# Shaping a minibinder against the flagellar protein FliL

An aspartate projects from a helix of FliL, a flagellar protein from Oceanospirillaceae, offering its negative charge to a binder. Nearby strands and loops add backbone groups and nonpolar side chains to the site. The structures and binding effects described here are inferred by computation, not observed in experiments.

Target sequence: MVKRYLGILCMALMLGAGNSYAVSFVNFDEHFTTNFGDPEKPKLSYLRVNVALKVDNDTIATQVRNHTPYIRDLIISHLVKQQVDTVRTAEAKNQMLQDILAEIQAFLTEEEGDSLVQEVLFTEFIVQE

Starting binder, 79 residues: SNQIEIDREEFERLVNEAKELIEKVEDPELKEIAEEILRQMIQSFEAKGGREAEKKFEHVRRHIIFIRKILKRDEEAAQ

Modelled complex:
Amino acid sequence: MVKRYLGILCMALMLGAGNSYAVSFVNFDEHFTTNFGDPEKPKLSYLRVNVALKVDNDTIATQVRNHTPYIRDLIISHLVKQQVDTVRTAEAKNQMLQDILAEIQAFLTEEEGDSLVQEVLFTEFIVQE
Amino acid sequence: SNQIEIDREEFERLVNEAKELIEKVEDPELKEIAEEILRQMIQSFEAKGGREAEKKFEHVRRHIIFIRKILKRDEEAAQ
């Protein structure tokens, strides 16, 4: 008897806890498209990526969107630095995401008094050689 | 004020150069990529609170180089 009631109570508590937790994402309307690697080499190598920024809620998402042009430029500056031989690896992608996040957070801390962005994600990552 | 006007004139010249290069691209997929880069170039140059003027022009020149590479690839594919 008691075991059955405890199971129902635990399930109800898990549902309640889940409902108190919300996040939002800042998405970008256009891809980030750029050449990368050595500019002196004649071969055309380019990235076509998209990004989402994870934030706590829609109010914070609105604050972050005010900085979209600068954040786009930050992201492009990291993509152009990538090397043709390593860019497809998980290690390079993870390092990029960490570096981009750190620079966005530093910028937003200076401009807004708070880092605001929790995580940077690639939602699309195409390498064309 | 004089430096701002000089920088704007140089930027507009570079935008016109990019447009002329893009006009020559025949492959529709490559042309779309070049047009996307031109939009990004304009967006980056006009970004408020962005990098210093010298670094902005460095990025603009990089975008122009990329558009030239697109045109070269298009021309080579036409052979």

The binder meets the target mainly through its second and third helices. Its Ser44 and Arg51 engage that aspartate, target Asp73, while its Phe66 rests against target Thr33, Thr34, Asn35, Leu44 and Tyr46. Each candidate is made from the running best, initially the starting design, and compared with it. All replacements are in the binder.

## Candidate 1

The variant with lysine in place of Glu36 and leucine in place of Phe66 is predicted to be far less able to bind. Glu36, on helix 2, hydrogen bonds to target Thr33 and forms a salt bridge with target Arg48, which lysine might repel. On helix 3, leucine offers less surface than phenylalanine. No reliable bound structure emerges to test either explanation.

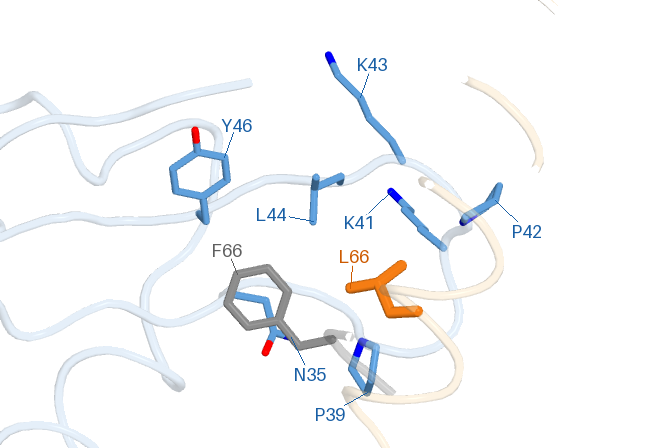
Leucine (orange) in place of Phe66 (gray), overlaid on the earlier pose, with target residues including Asn35, Leu44 and Tyr46 (blue). Here and below, any dashes link polar atoms that lie close in one sampled model; the text counts only contacts that most of the models share.

## Candidate 2

With arginine in place of Glu36 and tyrosine in place of Phe66, the binder's hold is expected to loosen greatly. The charge at position 36 is again reversed, and the ring at 66 gains a hydroxyl that may be costly to bury. The complex cannot be modelled with confidence, so the starting design stays.

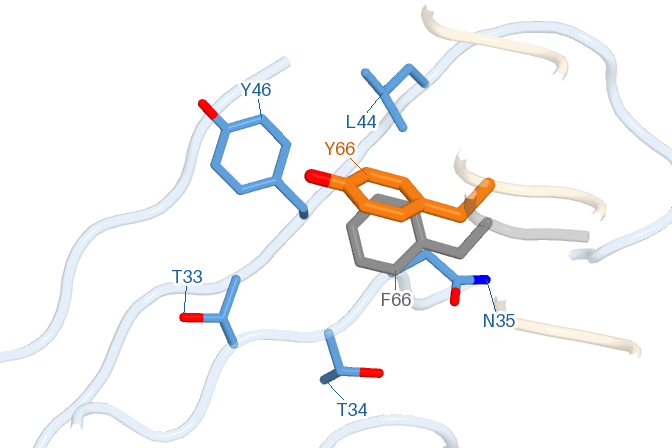
Tyrosine in place of Phe66, overlaid on the earlier pose near target Asn35, Leu44 and Tyr46.

## Candidate 3

Incorporating proline in place of Ile33 is predicted to boost affinity. Both side chains, on helix 2, lie against target Tyr46. Elsewhere, binder Ile37 takes over from Phe66 in touching target Thr34, and binder Gln40 and His63 gain hydrogen bonds to the target's His31 backbone and Asn35, respectively. Binder Arg62 leaves target Val80. Proline restricts the backbone and may adjust how the helix sits. This candidate becomes the running best.

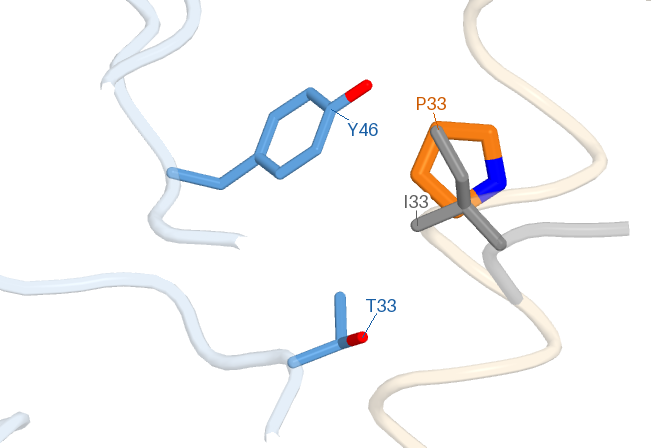
Proline in place of Ile33, with target Thr33 and Tyr46.

## Candidate 4

Introducing lysine in place of Pro33 and valine in place of Ile70 sharply decreases computed affinity. Pro33 meets target Tyr46, and Ile70, on helix 3, meets target Leu44. Adding charge at one nonpolar contact or trimming the other could be responsible, but there is no dependable pose to examine.

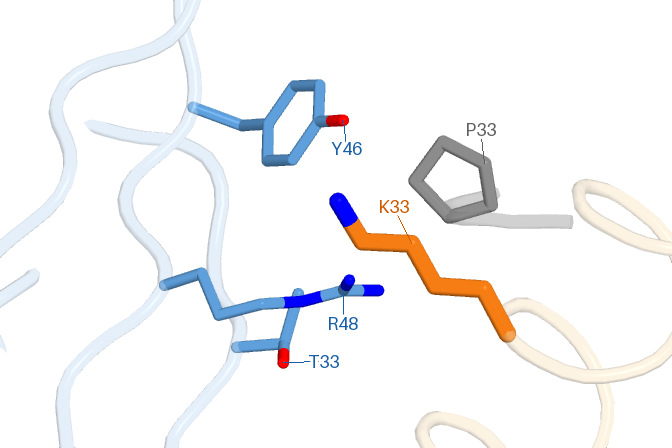
Lysine in place of Pro33, overlaid on the earlier pose near target Thr33, Tyr46 and Arg48.

## Candidate 5

Arginine is tried in place of Lys48, and modelled binding rises. The lysine, on helix 2, has no lasting partner on the target. Arginine lies against target Tyr70 and Asp73, hydrogen bonding to the first and forming a salt bridge with the second. Since the charge is unchanged, the gain probably comes from the flat guanidinium group and its several hydrogen bond donors. The replacement joins Pro33 in the running best.

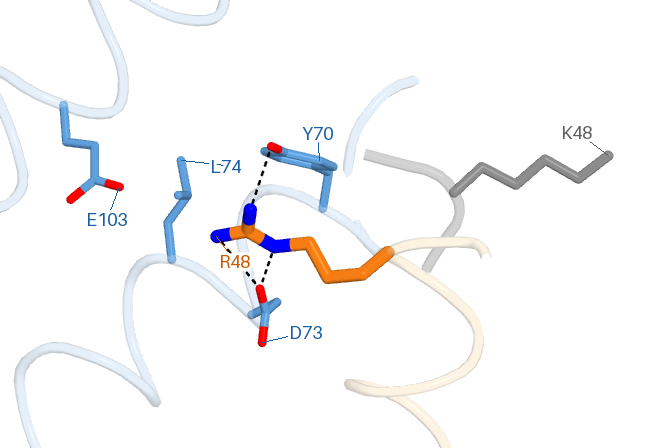
Arginine in place of Lys48 near target Tyr70, Asp73 and Leu74, with the old binder overlaid on the new pose.

## Candidate 6

Glutamate in place of Arg73 is predicted to leave the binder far less able to bind. The arginine, on helix 3, rests on target Leu44, whereas glutamate only grazes target Pro42. The shorter side chain seems unable to cover the leucine, and the reversed charge may also matter.

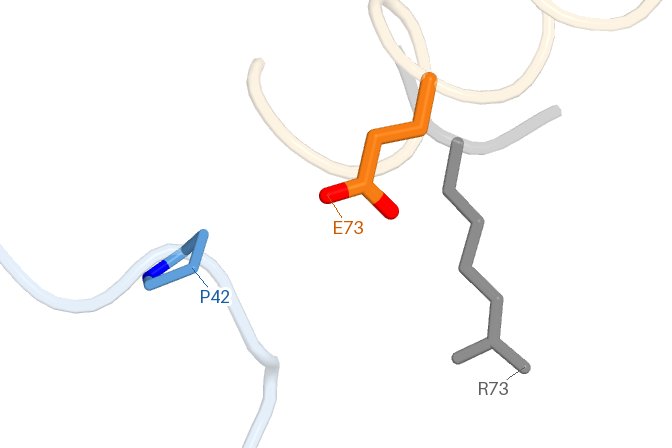
Glutamate in place of Arg73 near target Pro42, with the old binder overlaid on the new pose.

## Candidate 7

With tyrosine in place of Lys56, the binder's hold is expected to stay about the same. A salt bridge from helix 3 to target Asp73 gives way to a hydrogen bond and packing with that residue. Binder Lys55 gains a hydrogen bond to target Ser77, while binder Gln40 loses one to target Arg72. The exchanges appear to cancel, and the running best keeps Lys56.

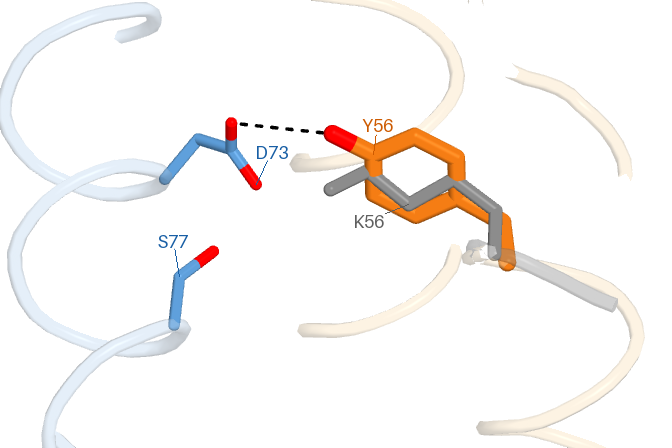
Tyrosine in place of Lys56, with target Asp73 and Ser77.

## Candidate 8

Incorporating serine in place of Ile37 and tryptophan in place of Arg48 is predicted to reduce affinity greatly. Ile37, on helix 2, covers target Thr33, Thr34 and Tyr46, while serine only hydrogen bonds to that Thr33's backbone. Tryptophan lies against target Tyr70, Asp73 and Leu74 and hydrogen bonds to the aspartate, but cannot form a salt bridge. Lost packing on the strands, lost charge pairing or both may be responsible.

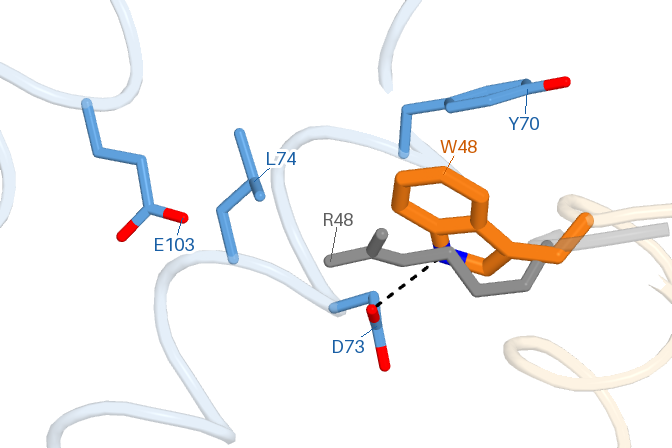
Tryptophan in place of Arg48, with target Tyr70, Asp73 and Leu74.

## Candidate 9

Introducing tyrosine in place of Glu36 decreases computed affinity. Tyrosine touches target His31 and Thr33, trading glutamate's hydrogen bond to the threonine for one to the histidine's backbone. The ring appears to disturb its neighbours: binder Arg39 loses its salt bridge with target Glu30, and binder Gln40 loses hydrogen bonds to the target's His31 backbone and Arg72.

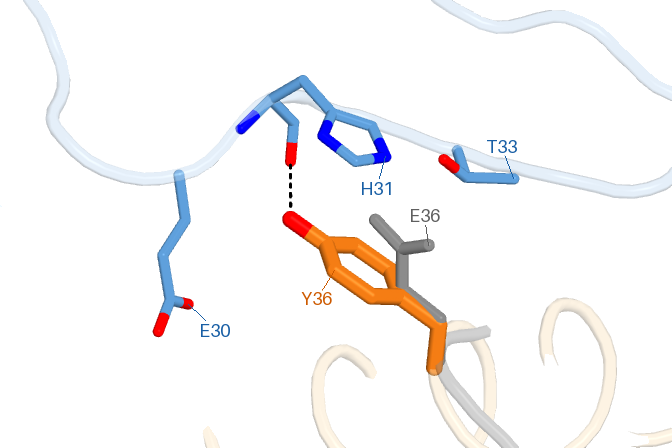
Tyrosine in place of Glu36, with target Glu30, His31 and Thr33.

## Candidate 10

Histidine is tried in place of Lys56, with isoleucine in place of Arg62, and modelled binding drops steeply. Histidine merely brushes target Asp73, although binder Lys55 takes over the salt bridge. Arg62, also on helix 3, hydrogen bonds to the backbone of target Gly37, whereas isoleucine has no side-chain donor and finds no stable contact. Packing against target Pro39 and Pro42 also lessens, suggesting a looser grip on that loop.

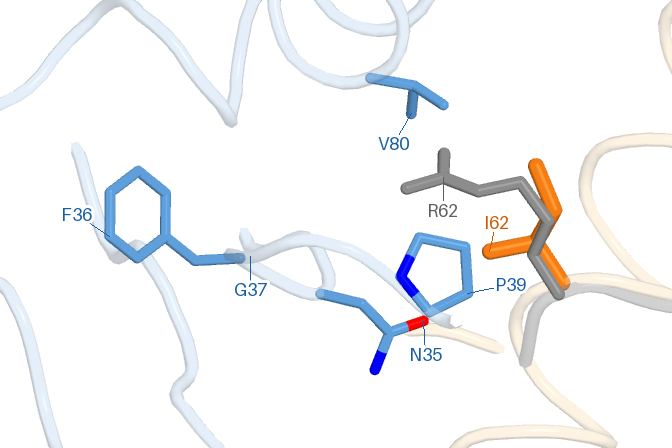
Isoleucine in place of Arg62, with target Asn35, Gly37 and Pro39.

## Candidate 11

Serine in place of Ala47 is predicted to leave the binder less able to bind. Either side chain, on helix 2, sits against target Pro69, so the contacts do not explain the result. A hydroxyl may simply suit the nonpolar ring less well.

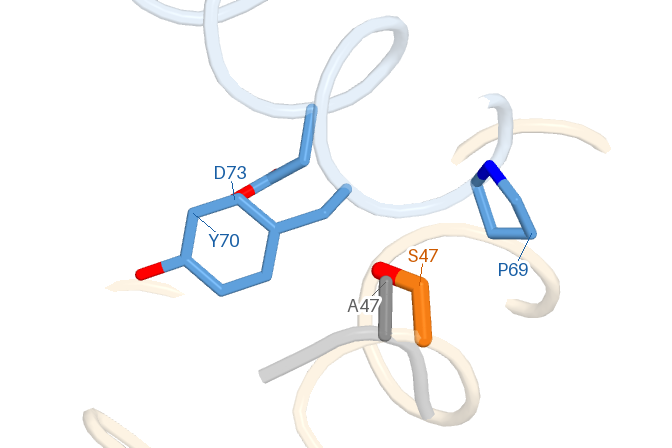
Serine in place of Ala47, with target Pro69, Tyr70 and Asp73.

## Candidate 12

With arginine in place of Ser44, the binder's hold is expected to loosen greatly. The serine, on helix 2, touches and hydrogen bonds to target Asp73. Arginine forms a salt bridge there and reaches target Ile76, but binder Lys56 loses its own bridge to the aspartate, and binder Arg48 loses its packing against target Tyr70. Another large cation probably crowds a carboxylate that already has partners.

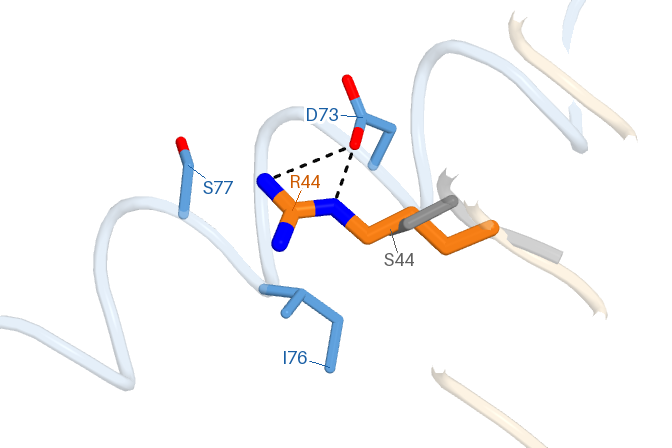
Arginine in place of Ser44, with target Asp73, Ile76 and Ser77.

## Candidate 13

Incorporating glutamate in place of Ser44 and lysine in place of Arg62 is predicted to reduce affinity severely. Glutamate would bring like charge toward target Asp73, and lysine may not reproduce arginine's hydrogen bond to the target's Gly37 backbone. Without a trustworthy pose, both ideas remain conjecture.

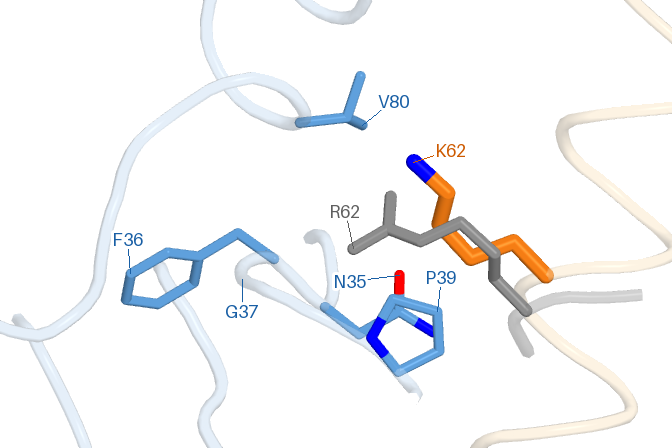
Lysine in place of Arg62, with target Asn35, Gly37 and Pro39.

## Candidate 14

Introducing methionine in place of Phe66 decreases computed affinity. Methionine keeps the contact with target Asn35 but exchanges target Leu44 for Pro39. Binder Lys69 and Arg73 also leave that leucine, although the lysine gains a salt bridge with target Glu40. The rigid ring may seat helix 3 better than a flexible chain does.

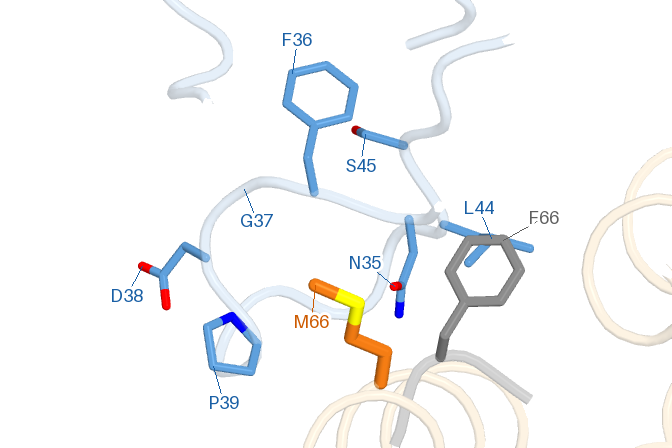
Methionine in place of Phe66, with target Asn35, Pro39 and Leu44.

## Candidate 15

Alanine is tried in place of His59, with valine in place of Arg73, and modelled binding drops sharply. The original helix 3 residues reach target Val80 and Leu44, respectively, while neither replacement keeps a steady contact. Both are probably too short, though their separate effects are unknown.

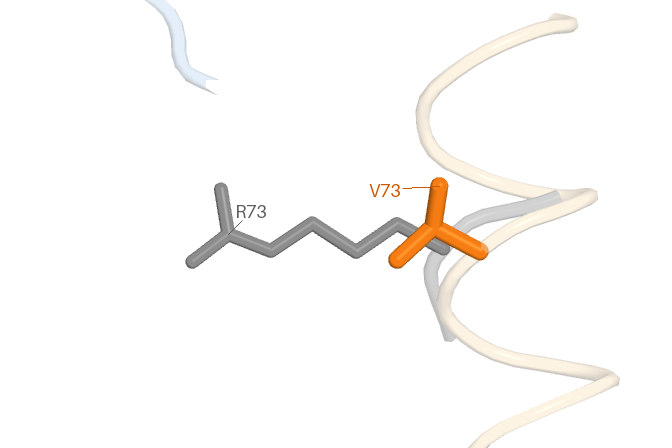
Valine in place of Arg73, with the old binder overlaid on the new pose and no target residue near enough to draw.

## Candidate 16

The variant with lysine in place of Met41 and glutamine in place of His59 is predicted to be better able to bind. On helix 2, methionine only skims target Asn35, whereas lysine donates a hydrogen bond to target Thr34. Glutamine preserves histidine's contact with target Val80. The new bond is a plausible contributor, but neither replacement is tested alone. Both enter the running best.

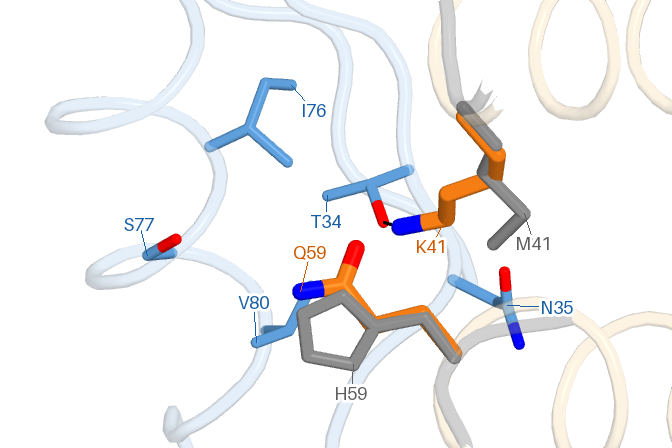
Lysine in place of Met41 and glutamine in place of His59, with target Thr34, Asn35 and Val80.

## Candidate 17

With asparagine in place of Glu36 and tyrosine in place of Ile70, the binder's hold is expected to loosen greatly. Asparagine removes a negative charge near target Glu30 but may disturb the hydrogen bond to target Thr33. Tyrosine may fit poorly where isoleucine meets target Leu44. No convincing bound structure is available to separate these possibilities.

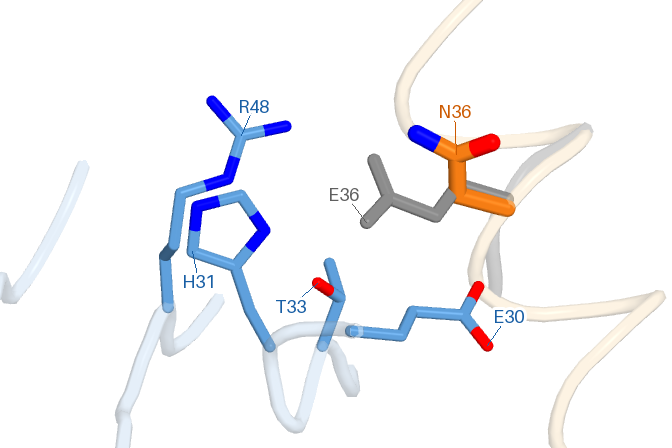
Asparagine in place of Glu36, overlaid on the earlier pose near target Glu30, Thr33 and Arg48.

## Candidate 18

Incorporating glutamate in place of Arg73, now alongside Lys41 and Gln59, is predicted to reduce affinity greatly. Arginine's packing against target Leu44 disappears, and glutamate finds no lasting partner. The agreement with candidate 6 suggests that this position favors length, positive charge or both.

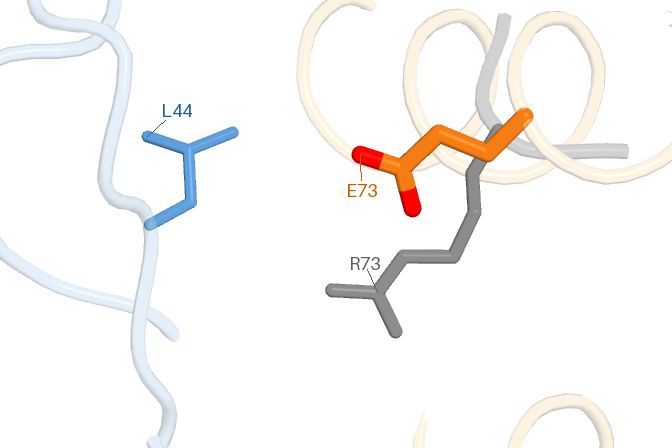
Glutamate in place of Arg73, with target Leu44.

## What FliL wants from a binder

The best design overall is candidate 16, which carries Pro33, Lys41, Arg48 and Gln59. Its interface is confidently modelled, and it is predicted to bind far better than the starting design.

Final binder: SNQIEIDREEFERLVNEAKELIEKVEDPELKEPAEEILRQKIQSFEARGGREAEKKFEQVRRHIIFIRKILKRDEEAAQ

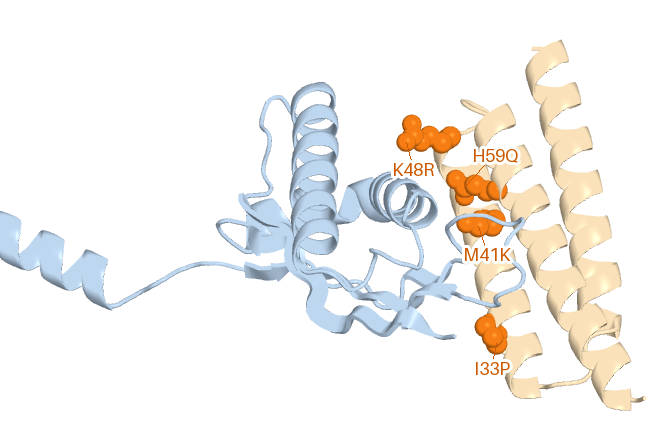
The final complex, with the target pale blue, the binder pale orange and side chains that differ from the start as orange spheres.

Along the target helix, the predictions favor surrounding Asp73 with a small hydrogen bond donor at binder position 44, arginine at 48, and lysine or tyrosine at 56. Binder Ala47 suits target Pro69, and binder Gln59 reaches target Val80.

Against the target strands, they favor nonpolar packing from binder Pro33 and Ile37, beside a polar network of binder Glu36, Arg39, Gln40 and Lys41. At the target loop, binder Arg62 and Lys69 donate hydrogen bonds to the backbone, while the binder's aromatic Phe66, aliphatic Ile70 and long Arg73 cover target Leu44.

The predictions disfavor bulky replacements at binder positions 36 and 44, serine at 47, methionine at 66 and glutamate at 73. A new contact tends to be a poor bargain when it costs neighbouring side chains theirs.